# Nanobody mutations against a Streptomyces SsgA family regulator

The target is an SsgA family sporulation/cell division regulator from Streptomyces.

Target sequence: MRSLSLTIHTIPEPKIRVPLKAEFHYAVADPLTVLVELRASPSDVVSWVISRDLLFDGTTEPSGLGDVRLWPSGSGTRRVMYMKLEAHGTSCLLEMDPEPLEKWLLETFALVHPGTELCDVDWHAVTAGLMSD

Starting nanobody, numbered sequentially: QVQLVESGGGLVQPGGSLRLSCAASGFTFSRATMSWVRQAPGEGFEWVSSIMRRGLTYDGDSAKGRFTTSRDDAKNTLYLQMSNLQPEDTGVYYCATLRLLSNGGYELSWGQGTQVTVSS

This is the structural model for those sequences.
Amino acid sequence: MRSLSLTIHTIPEPKIRVPLKAEFHYAVADPLTVLVELRASPSDVVSWVISRDLLFDGTTEPSGLGDVRLWPSGSGTRRVMYMKLEAHGTSCLLEMDPEPLEKWLLETFALVHPGTELCDVDWHAVTAGLMSD
Amino acid sequence: QVQLVESGGGLVQPGGSLRLSCAASGFTFSRATMSWVRQAPGEGFEWVSSIMRRGLTYDGDSAKGRFTTSRDDAKNTLYLQMSNLQPEDTGVYYCATLRLLSNGGYELSWGQGTQVTVSS
């Protein structure tokens, strides 16, 4: 398992930025996804399972599906990435430096090359889309 | 609808070269990770290579040093340049992509495959 810990910010209102710890966890056994833990305190953790590809795309261009949206903003040393997470009618906006995440994701691609998972499933039995939920 | 159509396979002598093409449609090709996968007769599928956006490539052991994977985003086309082909490279070569759906699931798309036969 590979992990990355970052201090990021939540933006509950314009001009208000509150720090929190984000932890990103990648396991070879679950090669398509990243576990993202958002820690407001030692006992208050919210977890999200997010596509590895979706996170990587979000570091350089708008990305997202459904409840997870990512987009970069700014340029050069002022480059940031926003992540919007929606659950149960509420939403959370996060702001982070994309560079540490981008570098860490490249390490995960070196650990498990994209596309190698295609050979581990009987694709003759799978319809268009993954059968295991 | 996602469509992937491979072409360029054929019969070639050992040591020969082939260039495979995969014409893609029905999705944003330039953002997709595209892969080549092959199946020899009586064998399972073997991952050959992948190429991510902006040309980041990853090669399987069988491809290193002999095959070059590339993409032309303007033409929505994935390529595999194969050189120094050997009988062990015989098989059906598939273009594939695993695409994230709006419900959080994934959709696998494969082409029909193109036959490569290396025989003297």

All structures and effects here are computed rather than measured, and real binding may differ.

## Variant 1: R53→Q

Binder R53, in CDR2, forms salt bridges with target D57 and E61, hydrogen-bonds to T60 and lies against F56. Replacing it with glutamine is computed to be strongly unfavorable. No reliable binding mode emerges, possibly because a neutral amide cannot pair with the acidic patch as arginine does.

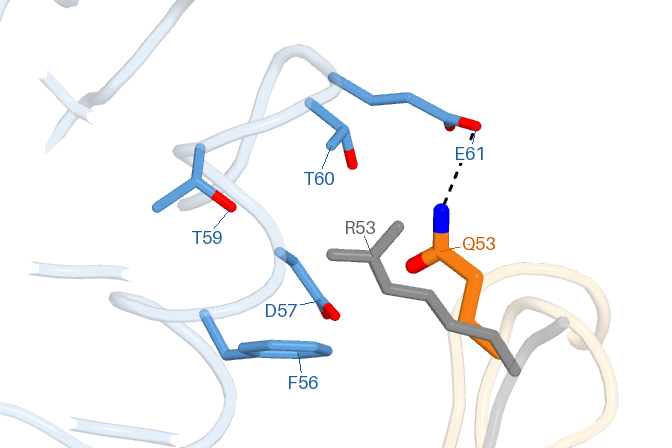
R53→Q beside target F56, D57, T60 and E61, with the old side chain gray, the new one orange and target residues blue. These views use one predicted model apiece and draw its polar contacts as dashes; some don't hold up in repeat predictions, and the text doesn't count them.

## Variant 2: S50→L

In CDR2, binder S50 hydrogen-bonds to the backbone of target P114. Leucine is computed to be highly unfavorable, leaving the nanobody's placement uncertain. It lacks the hydroxyl and probably crowds the target loop.

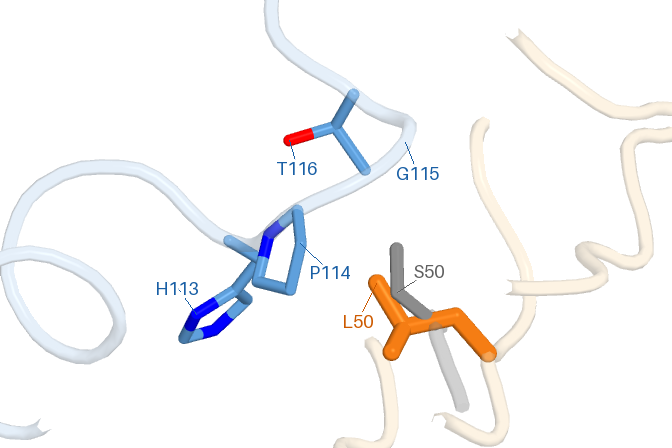
S50→L near target H113, P114, G115 and T116.

## Variant 3: R31→I/L101→F

Binder R31 (CDR1) makes a salt bridge with target E61 and a hydrogen bond to the P62 backbone; binder L101 (CDR3) only grazes target L65. The pair is computed to be very unfavorable, with no dependable complex. Losing the charge pair is a plausible cause, though phenylalanine may contribute.

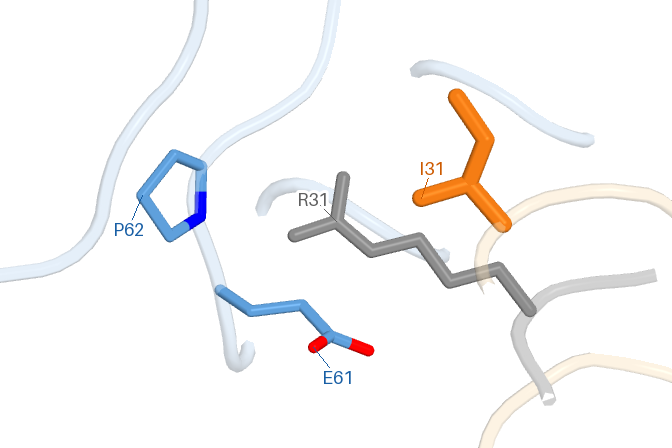
R31→I next to target E61 and P62.

## Variant 4: Y106→A

CDR3 residue Y106 rests on target L32 and hydrogen-bonds to both its backbone and target S51. The computed effect of alanine is strongly unfavorable. Docking becomes uncertain, likely because a methyl group replaces neither the ring nor its hydroxyl.

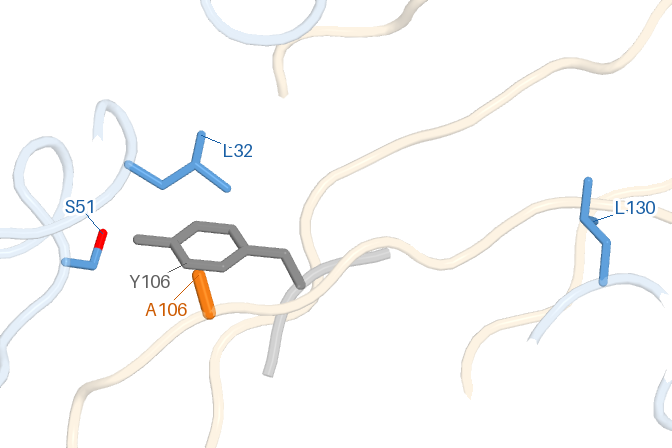
Y106→A with target L32, S51 and L130.

## Variant 5: R53→A/L98→P

This variant mutates binder R53, the partner of target D57 and E61, and CDR3 residue L98, which touches target L32. Together they are computed to be roughly neutral, and the baseline stays.

Neither new residue holds a lasting contact, and the nanobody repositions. Binder S50 trades the backbone of target P114 for that of G115, while framework F45 and W47 reach target T127 and L118. This arrangement may compensate for the missing salt bridges, so R53 appears to matter for the original binding mode without being essential to every one.

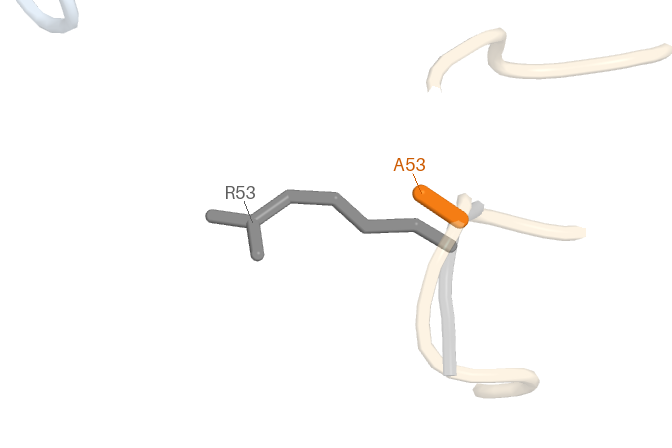
R53→A, with the old binder overlaid on the new pose and no target residue near enough to draw.

## Variant 6: E107→T

Binder E107, in CDR3, has no persistent target contact. Threonine is computed to be unfavorable. It makes no lasting contact either, yet the nanobody moves: CDR3 gains backbone hydrogen bonds with target S51 and D67, while binder W47, S50 and M52 lose target H113, P114 and F56, respectively. The effect may act indirectly through CDR3's shape.

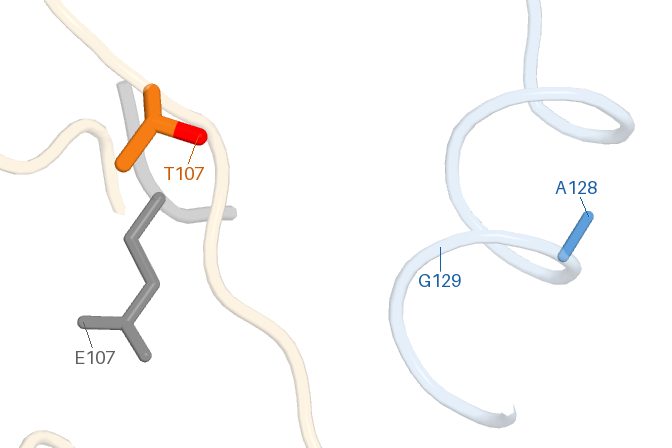
E107→T near target A128 and G129.

## Variant 7: R31→N/S50→W

Binder R31 pairs with target E61, and binder S50 bonds to the target's P114 backbone. Mutating both is computed to be severely unfavorable, and the model cannot settle on a complex. Asparagine removes a charge and tryptophan adds considerable bulk; either could be responsible.

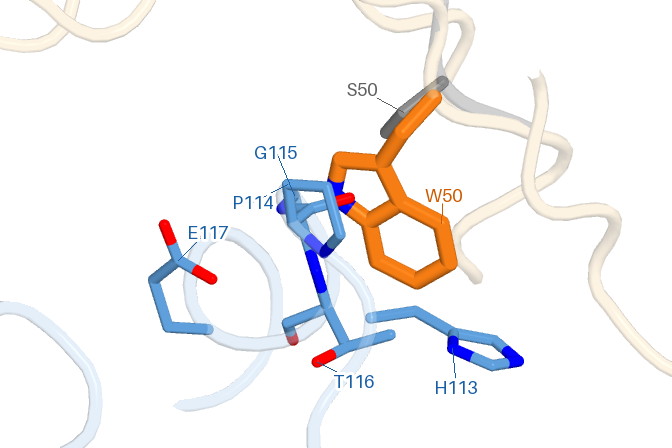
S50→W overlaid on the earlier design's pose, beside target H113 through E117.

## Variant 8: Y58→G/D59→V

In CDR2, Y58 lies against target F109, H113 and P114, while its neighbor D59 just brushes H113. This combination is computed to be strongly unfavorable. No clear binding mode remains. Removing the ring plausibly uncovers that patch, but valine's effect cannot be separated.

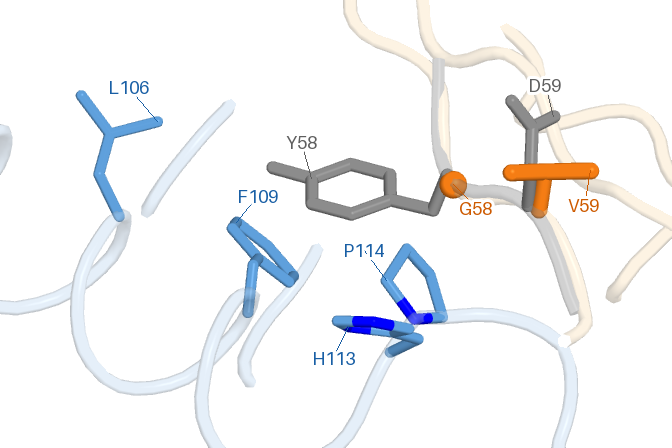
Y58→G/D59→V overlaid on the earlier design's pose, near target L106, F109, H113 and P114.

## Variant 9: R54→E/L100→Y

Binder R54 (CDR2) forms a salt bridge with target E102 and touches T60; binder L100 (CDR3) contacts target L54 and L65. The result is computed to be unfavorable, with an uncertain placement. Glutamate would be expected to repel target E102, and tyrosine may fit the leucine site poorly.

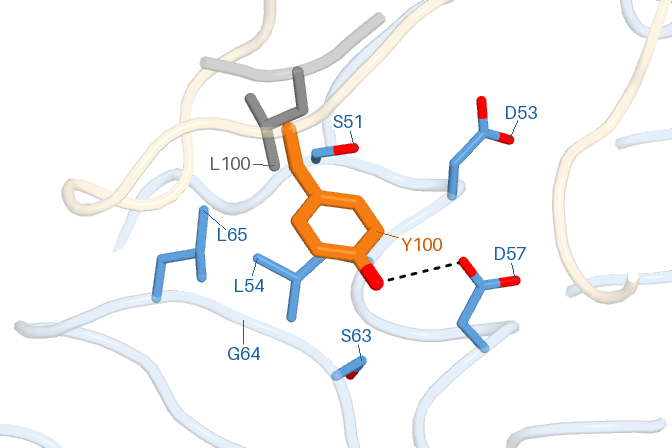
L100→Y among target D53, L54, D57 and L65.

## Variant 10: Y58→R/L108→F

Binder Y58 covers target F109, H113 and P114, and CDR3 residue L108 lightly touches target L118 and W123. The computed outcome is very unfavorable, without a trustworthy complex. Both variants lacking Y58 fare badly, suggesting that its ring suits this patch, although each carries a second mutation.

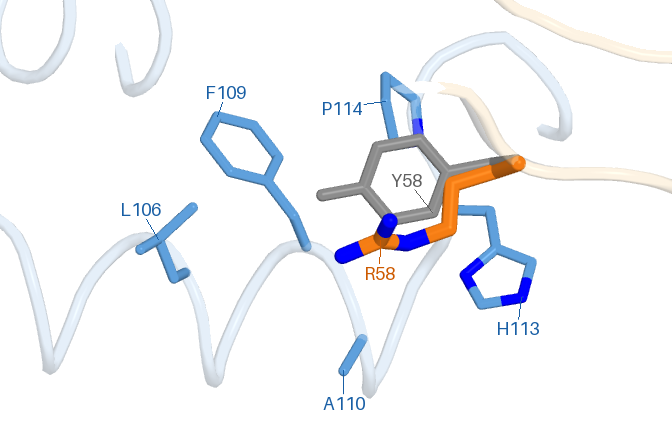
Y58→R overlaid on the earlier design's pose, facing target F109, H113 and P114.

## Variant 11: L101→V/Y106→S

Binder L101 skims target L65, while binder Y106 engages target L32 and S51. Shrinking both is computed to be highly unfavorable, and docking is again unresolved. Given the alanine result, losing Y106 is the likelier cause: serine's hydroxyl probably cannot reach as far.

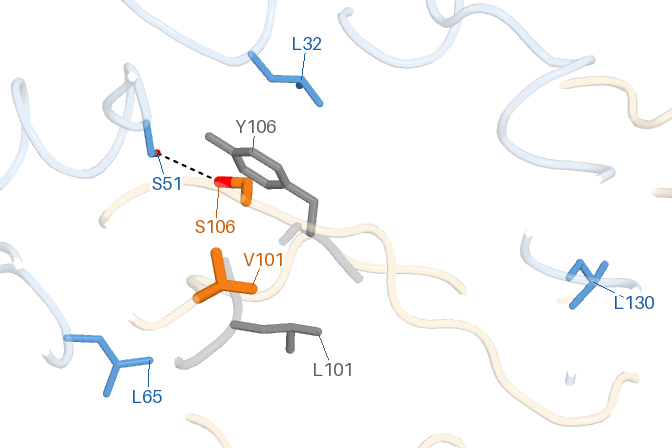
L101→V/Y106→S with target L32, S51, L65 and L130.

## Variant 12: T33→M/S102→Y

Binder T33 (CDR1) sits at the edge of target P114, and binder S102 (CDR3) at the edge of target L65 and G66. Enlarging them is computed to be unfavorable. The model finds no convincing placement, and such faint original contacts do not explain why.

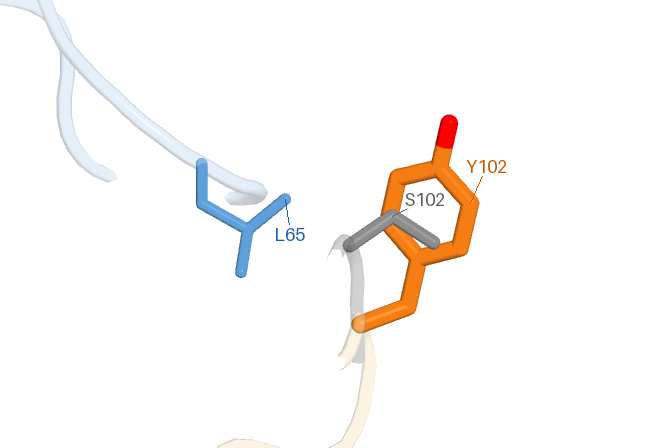
S102→Y beside target L65.

## Variant 13: A96→L/L98→V

In CDR3, A96 grazes target L118 and L98 leans on target L32. These mutations are computed to be unfavorable, leaving the complex poorly defined. Leucine might crowd the base of CDR3, or valine might fall short of the target.

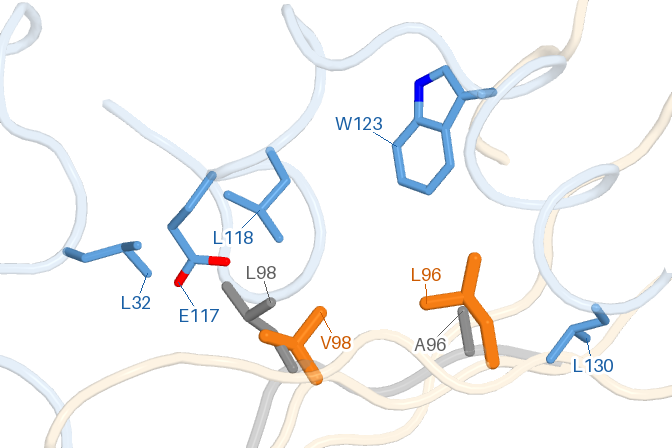
A96→L/L98→V near target L32, E117, L118 and W123.

## Variant 14: L98→F/G104→L

Binder L98 touches target L32, whereas G104, also in CDR3, has no stable contact. The pair is computed to be favorable and becomes the baseline.

Binder F98 spans target L32 and L118, and binder L104 settles against the strand residues T33, V49 and S51 of the target. The nanobody shifts: its N103 hydrogen-bonds to the backbones of target V49 and S51, and its L100 exchanges target L65 for D53. Added nonpolar burial and backbone bonding probably explain the gain, though neither mutation is tested alone.

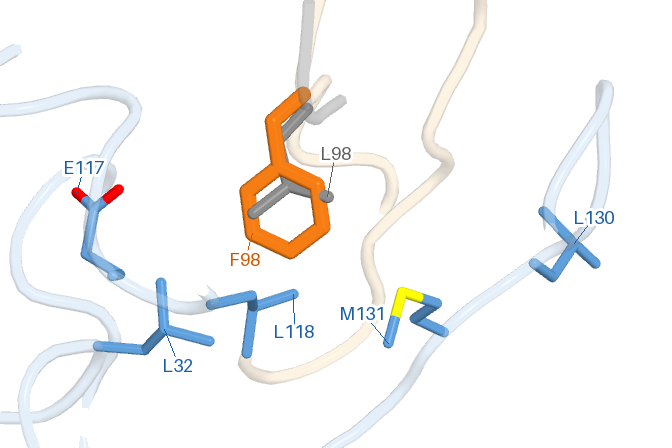
L98→F with target L32, E117, L118, L130 and M131.

## Variant 15: S50→V/L108→I

In this baseline, binder S50 still bonds to the target's P114 backbone, and binder L108 contacts target W123 and V126. The double mutation is computed to be strongly unfavorable, with no reliable binding mode. Valine's missing hydroxyl fits the earlier results at position 50, but isoleucine may share the blame.

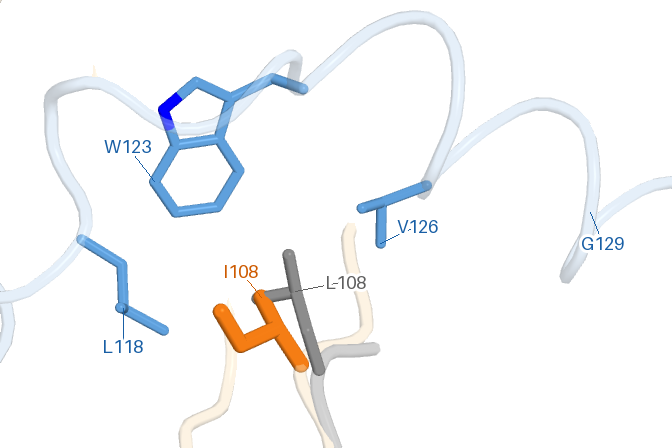
L108→I near target L118, W123 and V126.

## Variant 16: G105→I

Binder G105, in CDR3, makes no sustained target contact. Isoleucine is computed to be favorable and is carried into the baseline.

It also has no steady partner. Elsewhere, binder W47 gains target G115 and binder F98 gains target E117, while binder Y106 stops resting on target L32 and framework W110 leaves target V126 and T127. A branched residue may restrict the loop usefully, but the contacts alone do not account for the benefit.

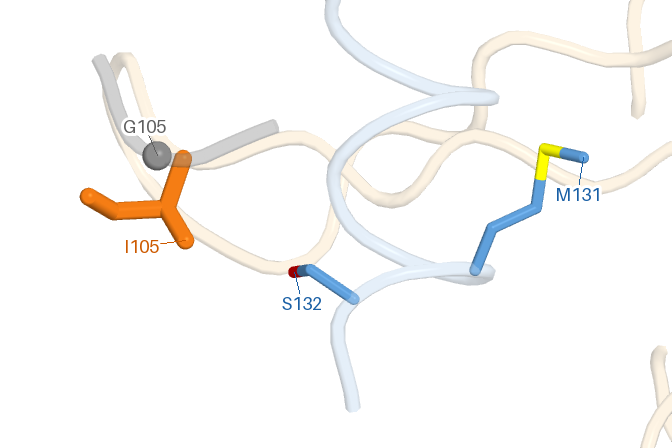
G105→I near target M131 and S132.

## Variant 17: R31→Y

Binder R31 lies against target E61 and forms a salt bridge with it. Tyrosine is computed to be unfavorable. It still touches E61 and hydrogen-bonds to it, but the contacts just gained by binder W47 and F98 disappear, while binder Y106 returns to target L32. A neutral hydrogen bond seems a poor substitute for the charge pair.

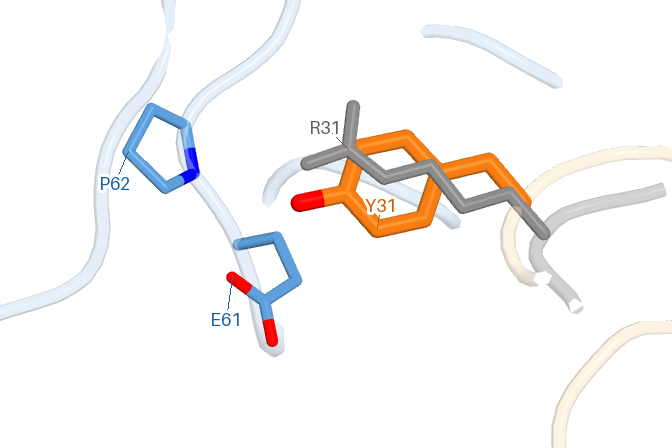
R31→Y beside target E61 and P62.

## Variant 18: S50→R

Binder S50 hydrogen-bonds to the backbone of target P114. The computed effect of arginine is strongly unfavorable. It lies against target P114 and G115 without that bond, and binder W47 loses target H113 and T116. Every replacement tried here is larger than serine and lacks its hydroxyl, so size and hydrogen bonding may both matter.

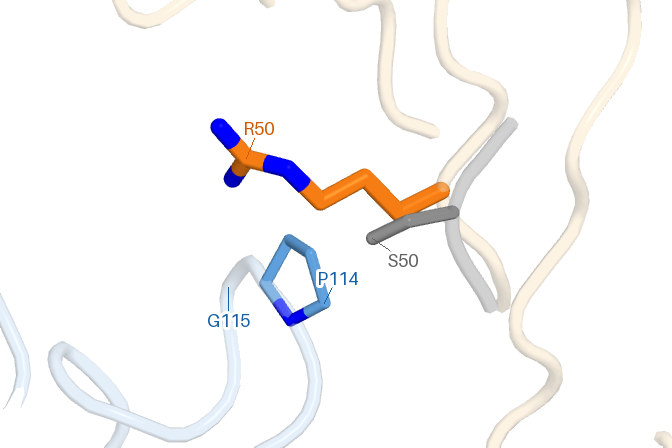
S50→R against target P114 and G115.

## What the predictions favor

The best design carries L98→F/G104→L/G105→I. It is computed to be far more favorable than the start, with a confidently modelled interface.

Final sequence: QVQLVESGGGLVQPGGSLRLSCAASGFTFSRATMSWVRQAPGEGFEWVSSIMRRGLTYDGDSAKGRFTTSRDDAKNTLYLQMSNLQPEDTGVYYCATFRLLSNLIYELSWGQGTQVTVSS

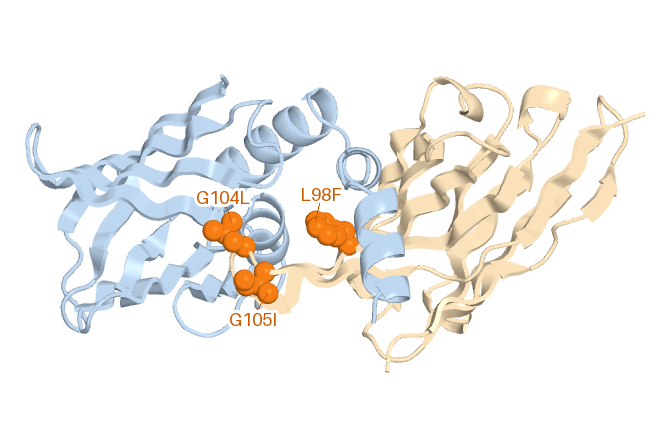
The final complex, with the target pale blue, the binder pale orange and mutated side chains as orange spheres.

The predictions favor positive charge facing the target's acidic residues: binder R31 and R53 at target E61, R53 also at D57, and R54 at E102. Only R31 and R53 are mutated alone, and one repositioned variant tolerates losing R53.

Around the target's H113–G115 loop, they favor a small hydroxyl at binder position 50, surrounded by the large side chains of W47, M52 and Y58. The last two also cover target F109.

In CDR3, they favor nonpolar bulk, with F98 on target E117 and L118, L100 on D53 and L54, and L104 on T33, V49 and S51. Binder N103 and Y106 supply hydrogen bonds around target S51. Framework V37 meets target L118, and framework F45 and W110 meet target W123.

The predictions argue against enlarging binder S50, shrinking Y106 or neutralizing R31 and, less certainly, against removing the Y58 ring or reversing the R54 charge. CDR3 positions without direct contacts also deserve care: isoleucine is favored over glycine at 105, and glutamate over threonine at 107.